User: The surface this binder covers is a mostly helical patch on a polymerase nucleotidyl transferase domain-containing protein from Actinomycetes. The binder is an 80-residue minibinder.

Target sequence: MDFSVKANGVEFFLPPGRFHVAYEEAHALLVENERFRGSETRPQIWDGFEDYLARFFALEDHFSDLLEGQPLIHRLWLGGSYVSSKVNPSNIDVAVLVNAPGEERIKGKPRAGWMTRAFDRHVVLPDFRVSSLRISYRPVRSVFKSRTLAAEDQDYLRERGAWDDWWQRCRPPGAKGAPTLESAEPRRGYLEVAP

Starting binder sequence: SLSVREAIQVFARMNLREQVSFVPAISKERGNTPDQLIPLLEVEYAAETDPERKHAISAFIRLTHGDAEDDLEEAGLWTR

Structure prediction before any mutation:
């Protein structure tokens, strides 16, 4: 897997799609790749990303009984310019698919406030160099009976679809400003990691 | 109980999830608070010349700082 598509005329990107990789494969592609040998930012951003993930893992350990061994993170989607040939991105863009049923079990307890702070840009970006967003994951039994789905299930499916679409977009060569119908076509891919 | 140097050797072979569980466990086994463990790790960091081992010690220090913040939050003393 490599950055082979010059979708914005400047950087190379993954082909359109959501590519599941092991955590170590993501590190190899994004940090250890020969293309990034001289990067001034990628190793330090990855360290911050690991510190960010570590906060969720520590919380999972702390609440292991209430969570019945289930993770707080279902999946991570890695996108933006960090998932491109850009040598010196300033941050890593991360969509965190939060295990919403699990989070509900720990809500309001001491230390559970991390689940709110983890998506506060004023905390997360300076402390971790992560630009994070939340998708409240729910295991949905059937996606074809939308009129009868609970509101929370419908919200998950809508948000999941929107971010899957968004992470496959990039501006065409020379384009600036707000999204257009032209920018709606998938032009790049992103990574999915199970933590 | 493990010496700090021995703890670093064990930590360096672990993945991130294992490391997160290990740090509070080793603090407890040694009878160190996070604030007591950090200076001991910093001594080893300063003495280390291998870049990979030095990076692992840095990660150990950062995770131990996270534990110190967690302790303050549990006690109701962290307000940020």
């Amino acid at each position: 897997m490599d950055f082979s598509v010059k979708a914005n005329g400047v950087e190379f990107f993954l082909p359109p799609g959501r590519f599941h990789v092991a955590y170590e494969e993501a590190h190899a592609l994004l940090v250890e790749n020969e293309r990034f040998r001289g990067s001034e930012t990628r190793p330090q951003i990855w360290d911050g990303f690991e510190d960010y993930l570590a906060r969720f893992f520590a919380l999972e350990d702390h609440f292991s009984d209430l969570l019945e061994g289930q993770p707080l993170i279902h999946r991570l989607w890695l996108g933006g310019s960090y998932v491109s040939s850009k040598v010196n991105p300033s941050n890593i863009d991360v969509a965190v698919l939060v295990n919403a049923p699990g989070e509900e079990r720990i809500k309001g307890k001491p230390r559970a406030g991390w689940m709110t702070r983890a998506f506060d840009r004023h905390v997360v970006l300076p402390d971790f160099r992560v630009s994070s967003l939340r998708i409240s994951y729910r295991p949905v039994r059937s996606v074809f009976k939308s009129r009868t789905l609970a509101a929370e299930d419908q919200d998950y499916l809508r948000e999941r679809g929107a971010w899957d679409d968004w992470w496959q977009r990039c501006r065409p060569p020379g384009a600036k400003g707000a999204p257009t119908l032209e920018s709606a076509e998938p032009r790049r891919g992103y990574l999915e990691v199970a933590p | 109980s493990l010496s700090v140097r021995e703890a670093i050797q064990v930590f360096a072979r672990m993945n991130l999830r294992e490391q997160v569980s290990f740090v509070p466990a080793i603090s407890k086994e040694r009878g160190n608070t996070p604030d007591q463990l950090i200076p001991l790790l910093e001594v080893e960091y300063a003495a280390e010349t291998d870049p990979e081992r030095k990076h692992a010690i840095s990660a150990f220090i950062r995770l131990t700082h996270g534990d110190a913040e967690d302790d303050l939050e549990e006690a109701g003393l962290w307000t940020r």

How do the two fit together?

Advisor: All structures and binding outcomes here come from computational prediction, not from measurement. The binder's helix 2 lays L16 and V20 against a nonpolar stretch of target helix that includes L53, A54 and F57, while its R17 and S21 reach the target's E60 and D61. Helix 4 faces the target's acidic D47 and D51, then its basic R55, R111 and R117. The binder's tail adds contacts through W78 and R80.

Each design is compared with the parent, meaning the best design up to that point.

User: What does A59K do?

Advisor: It is computed to be favorable and becomes the parent. The alanine, in helix 4, makes no lasting contact with the target. Lysine is long enough to reach the target's E50 and forms a salt bridge with it. The gain probably comes from giving that acid a positively charged partner.

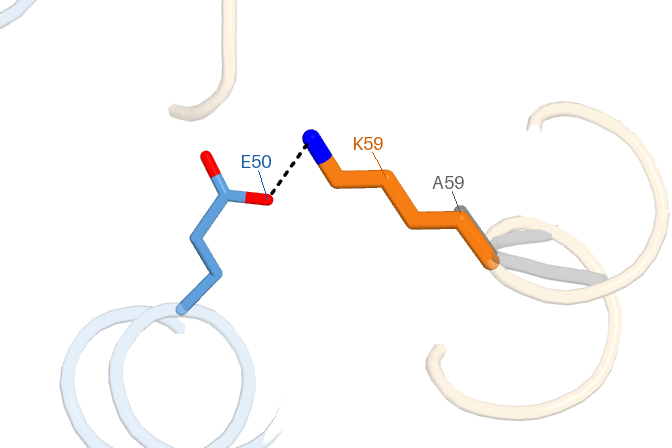
A59K beside the target's E50, with the old side chain in gray, the new one in orange and target residues in blue. In every panel, a dashed line is a polar contact in that particular model; the text counts only contacts that most of the models share.

User: And L16Y, in helix 2?

Advisor: Predicted binding is much weaker. Leucine rests against the target's E50, L53 and F57. Tyrosine keeps L53 and F57 but trades E50 for Y23, and the binder's R17 picks up a salt bridge with the target's D61. The contacts alone don't explain so large a drop, though a rigid ring with a polar tip may fit this surface less well than leucine does.

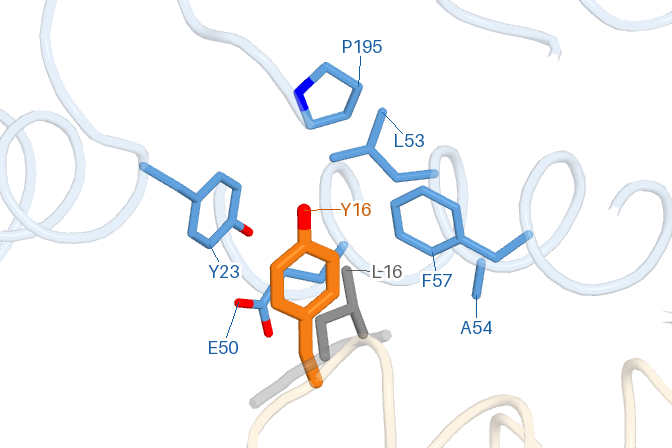
L16Y with the target's Y23, E50, L53 and F57.

User: How does R62P fare?

Advisor: It scores far below the parent. In helix 4, R62 lies against the target's D47 and D51 and forms salt bridges with both. Proline only grazes D51 and R55, and the binder's D70 loses its salt bridge with R55. Removing the charge is a likely cause, and proline may also distort the helix because it has no backbone NH to donate.

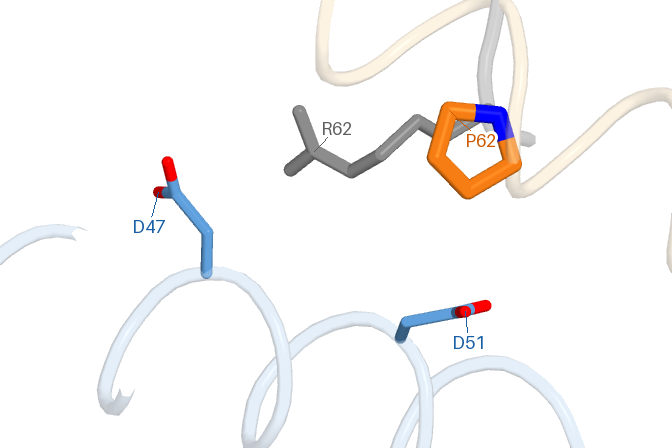
R62P near the target's D47 and D51.

User: What about E74Y?

Advisor: It underperforms in silico. The glutamate, late in helix 4, leans on the target's R111. Tyrosine keeps that contact and extends to H62 and P110 of the target. Covering more surface apparently fails to make up for losing a negative charge beside an arginine.

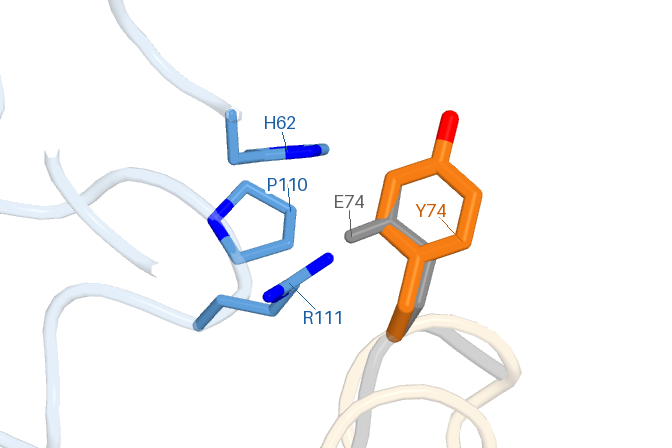
E74Y with the target's H62, P110 and R111.

User: What happens with R62Y?

Advisor: The mutation is computed to be strongly unfavorable. The prediction no longer settles on a reliable placement for the binder, so the tyrosine's contacts can't be described. Tyrosine is compatible with a helix but cannot replace arginine's salt bridges with the target's D47 and D51, which suggests that their loss matters even without proline's effect on the backbone.

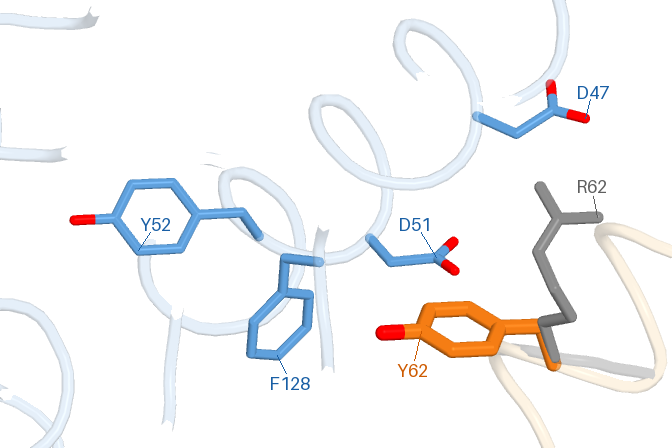
R62Y, laid onto the parent's pose, with the target's D47, D51, Y52 and F128.

User: How does R17K compare?

Advisor: It scores below the parent. Arginine, in helix 2, lies along the target's F57 and forms a salt bridge with E60. Lysine still touches F57, but the salt bridge gives way to a hydrogen bond with the backbone of the target's P195. Since the charge is unchanged, arginine's reach and broad guanidinium group seem to be what allow it to engage F57 and E60 together.

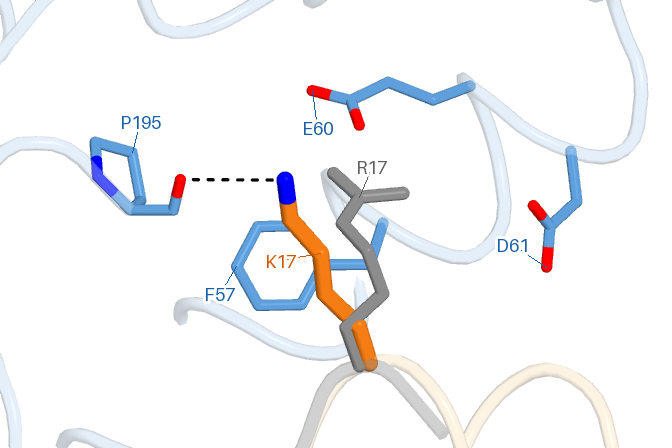
R17K with the target's F57, E60, D61 and P195.

User: What is the result of K59L?

Advisor: This design underperforms by a wide margin in silico. Leucine sits against the target's E50 but cannot form the salt bridge that lysine makes. Its neighbors in the binder adjust: H55 gains a hydrogen bond to E50 and stops packing against D47, and R62 gains a salt bridge with E50. These changes evidently don't compensate. Together with A59K, this suggests that the position benefits from a positive charge more than from simple contact.

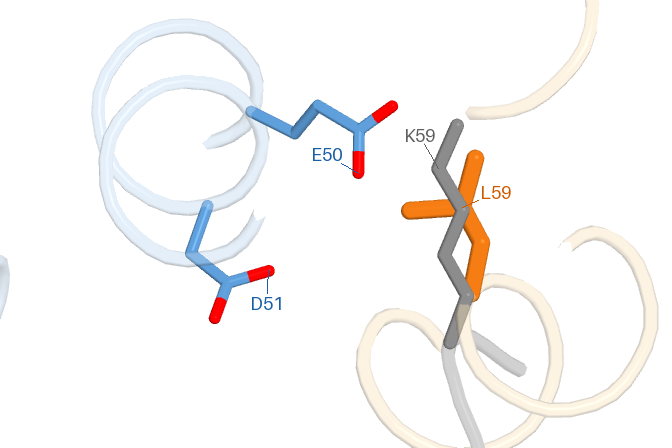
K59L beside the target's E50 and D51.

User: And R17F?

Advisor: Predicted binding is far weaker. The binder adopts a different pose, in which phenylalanine meets the target's R158, E159 and A162 instead of arginine's partners, F57 and E60. An aromatic ring might seem a good match for F57, but it cannot pair with E60. Arginine may therefore help fix where the binder sits.

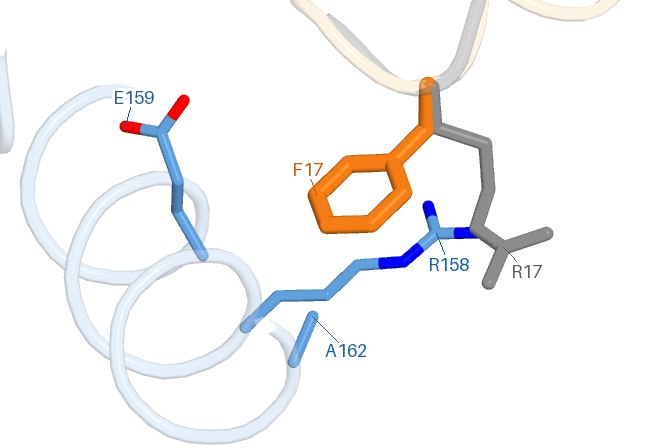
R17F with the target's R158, E159 and A162, the old binder laid onto the new pose.

User: What does W78Y do in the tail?

Advisor: It scores about level with the parent and is not carried forward. Tyrosine rests against the target's R117 just as tryptophan does, and the binder's E73 gains a hydrogen bond to the backbone of the target's G113. Either ring can lie against an arginine, so this loop position doesn't appear to need tryptophan's size.

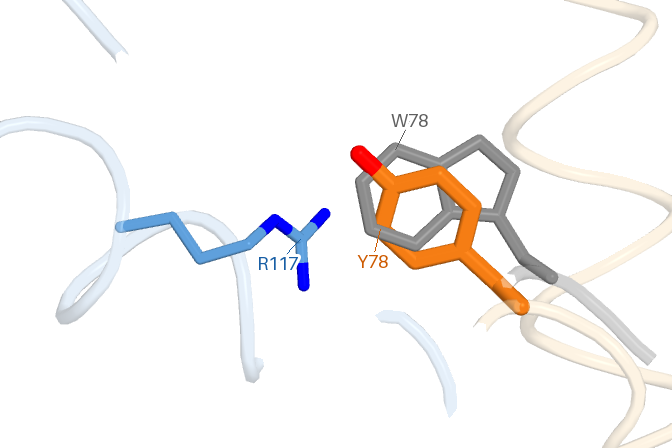
W78Y against the target's R117.

User: And W78R?

Advisor: It outperforms the parent in silico, so the new parent carries A59K/W78R. Arginine keeps tryptophan's contact with the target's R117, although this brings two positive charges close together. Guanidinium groups can stack despite their charge, which may make that tolerable.

The gain more plausibly arises along helix 4, where the binder's D67 forms a salt bridge with the target's R55, and D71 forms one with R111. The hydrogen bond from E73 to G113 appears too, but W78Y has it without benefit. How the tail mutation brings about these changes is unclear.

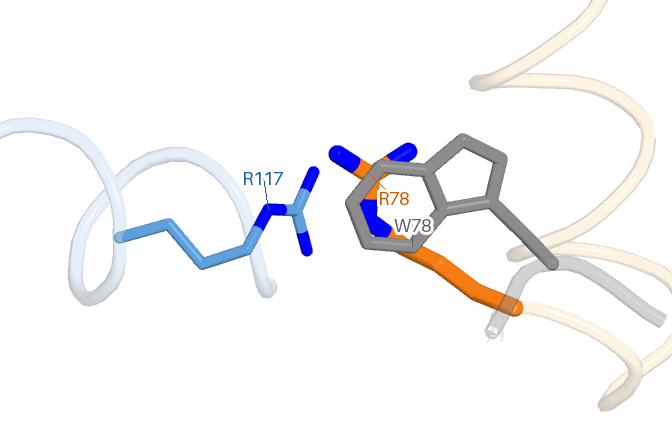
W78R against the target's R117.

User: How does V20L turn out?

Advisor: It is computed to be highly unfavorable. Valine, in helix 2, nestles against the target's A54, F57 and A58. With leucine, the prediction gives no trustworthy arrangement of the complex. The mutation adds only one carbon and moves the branch outward, so a reasonable inference is that the space over those alanines has little room for a longer side chain.

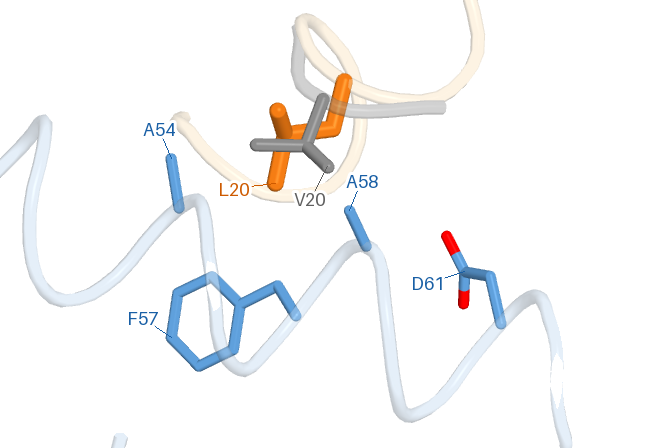
V20L with the target's A54, F57, A58 and D61.

User: What about E74H?

Advisor: Predicted binding is weaker. In the current parent, E74 touches the target's P110 and R111 and forms a salt bridge with R111. Histidine makes only glancing contact with them. Elsewhere in the binder, G66 and D67 lose their bonds to the target's R55 and E73 no longer lies against R111, while E69 gains a salt bridge with R55. As with tyrosine, a ring seems a poor substitute for an acid in this basic region.

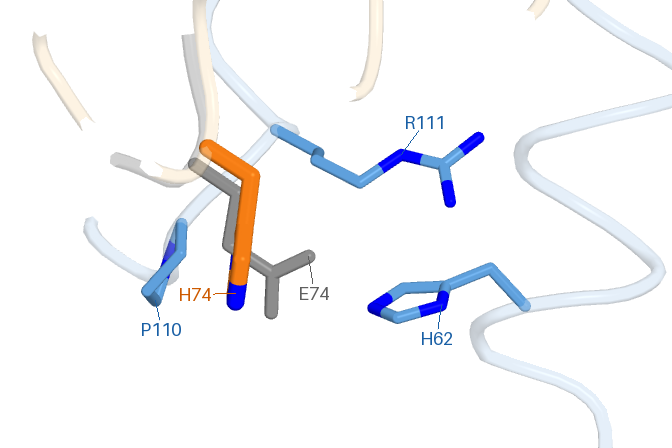
E74H with the target's H62, P110 and R111.

User: What does R62K give?

Advisor: It scores below the parent. Whereas arginine bridges to the target's D47 and D51, lysine holds no persistent contact, and the binder's D67 loses its salt bridge with R55. Positive charge alone is apparently insufficient. Taken with proline and tyrosine, this points to a need for the guanidinium group, which can donate hydrogen bonds to both acids at once.

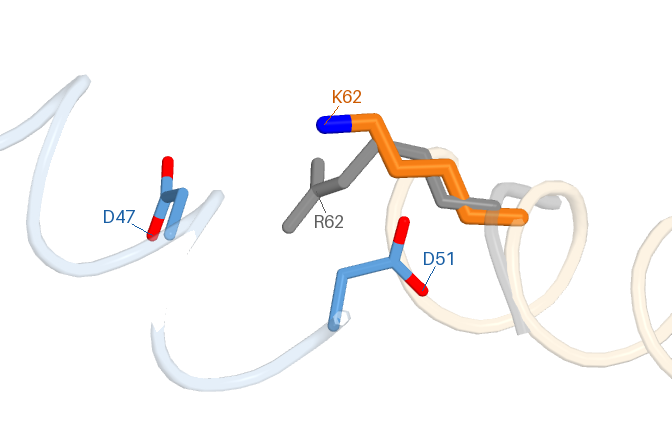
R62K near the target's D47 and D51.

User: How about L63P?

Advisor: It underperforms heavily in silico. Leucine, in helix 4, only brushes the target's D51, A54 and R55, and proline keeps no stable contact. The pose shifts, the binder's R62 loses its salt bridge with D47, and G66 and D67 lose their bonds to R55. Because leucine touches so little, the likelier cause is that proline disturbs the helix carrying these neighbors.

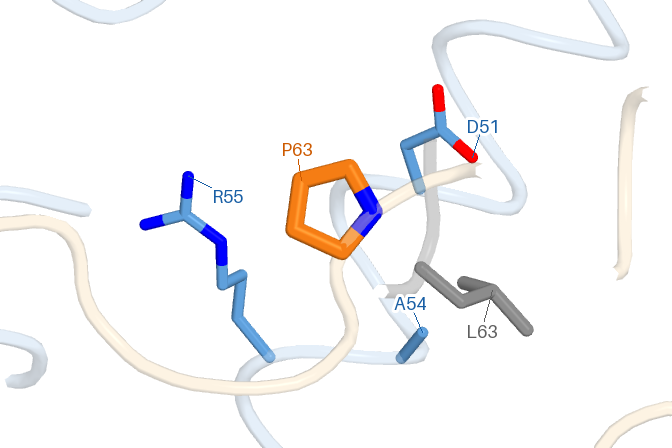
L63P near the target's D51, A54 and R55.

User: And L63M?

Advisor: Predicted binding is essentially unchanged, and the parent stays. In place of leucine's light contacts, residue 63 makes a hydrogen bond through its backbone to the target's R55, while the binder's R62 lets go of D47. Methionine suits a helix well, which may explain why it is tolerated where proline is not.

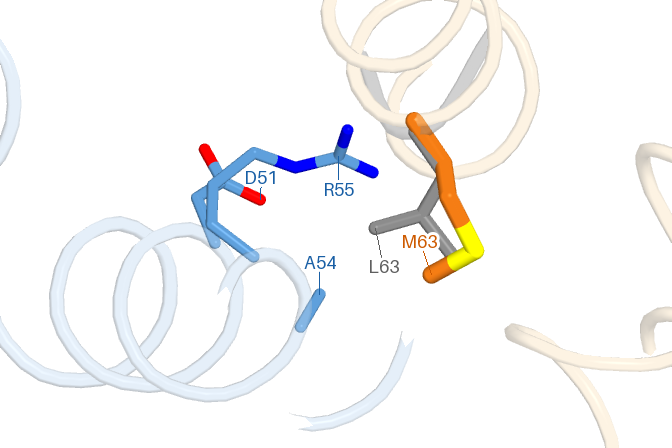
L63M with the target's D51, A54 and R55.

User: What happens with L63F?

Advisor: It is computed to be roughly neutral and is not kept. Phenylalanine packs against the target's D51 and A54 more fully than leucine does, but the binder's R62 again loses its salt bridge with D47. The two effects may cancel. This result and that of L63M also suggest that R62 can spare D47 as long as it holds D51.

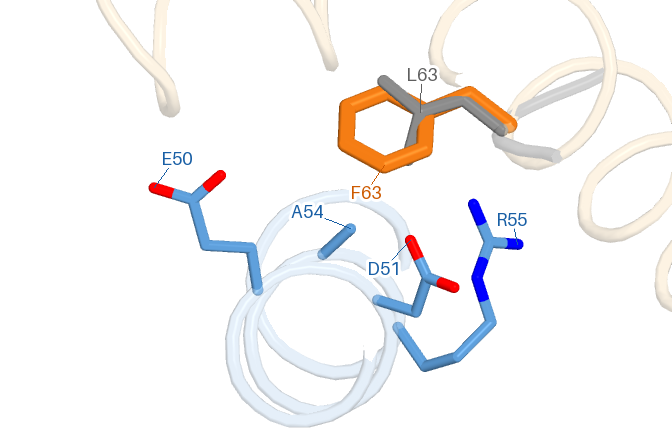
L63F with the target's E50, D51, A54 and R55.

User: Which design is best overall?

Advisor: The A59K/W78R design, which scores far above the starting binder and has a confidently predicted interface.

Final binder sequence: SLSVREAIQVFARMNLREQVSFVPAISKERGNTPDQLIPLLEVEYAAETDPERKHAISKFIRLTHGDAEDDLEEAGLRTR

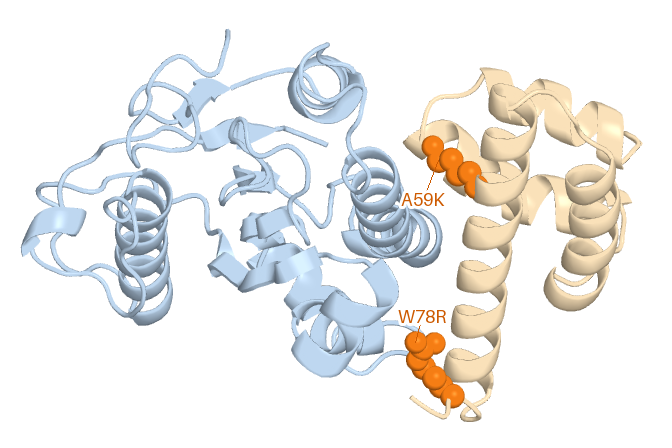
The whole final complex, with the target in pale blue, the binder in pale orange and the side chains changed by A59K/W78R as orange spheres.

User: So what does this target want from a binder?

Advisor: The predictions favor a close nonpolar fit with matched charges around it. On helix 2, that means leucine at 16 against the target's L53 and F57, a compact valine at 20 over A54 and A58, and arginine at 17 spanning F57 and E60.

On helix 4, they favor positive side chains facing the target's acids: lysine at 59 for E50, and specifically arginine at 62 for D47 and D51. Farther along, they favor glutamate at 74 beside the target's R111. The binder's D67, D70, D71 and E73 also pair with the target's R55, R111 and R117, though no design mutates them. In the tail, arginine at 78 is preferred to either aromatic tried, possibly through an indirect effect. Position 63 accepts leucine, methionine or phenylalanine.

The predictions argue against bulkier side chains at 16 and 20, proline at 62 or 63, lysine in place of arginine at 17 or 62, and giving up the charge at 17, 59, 62 or 74.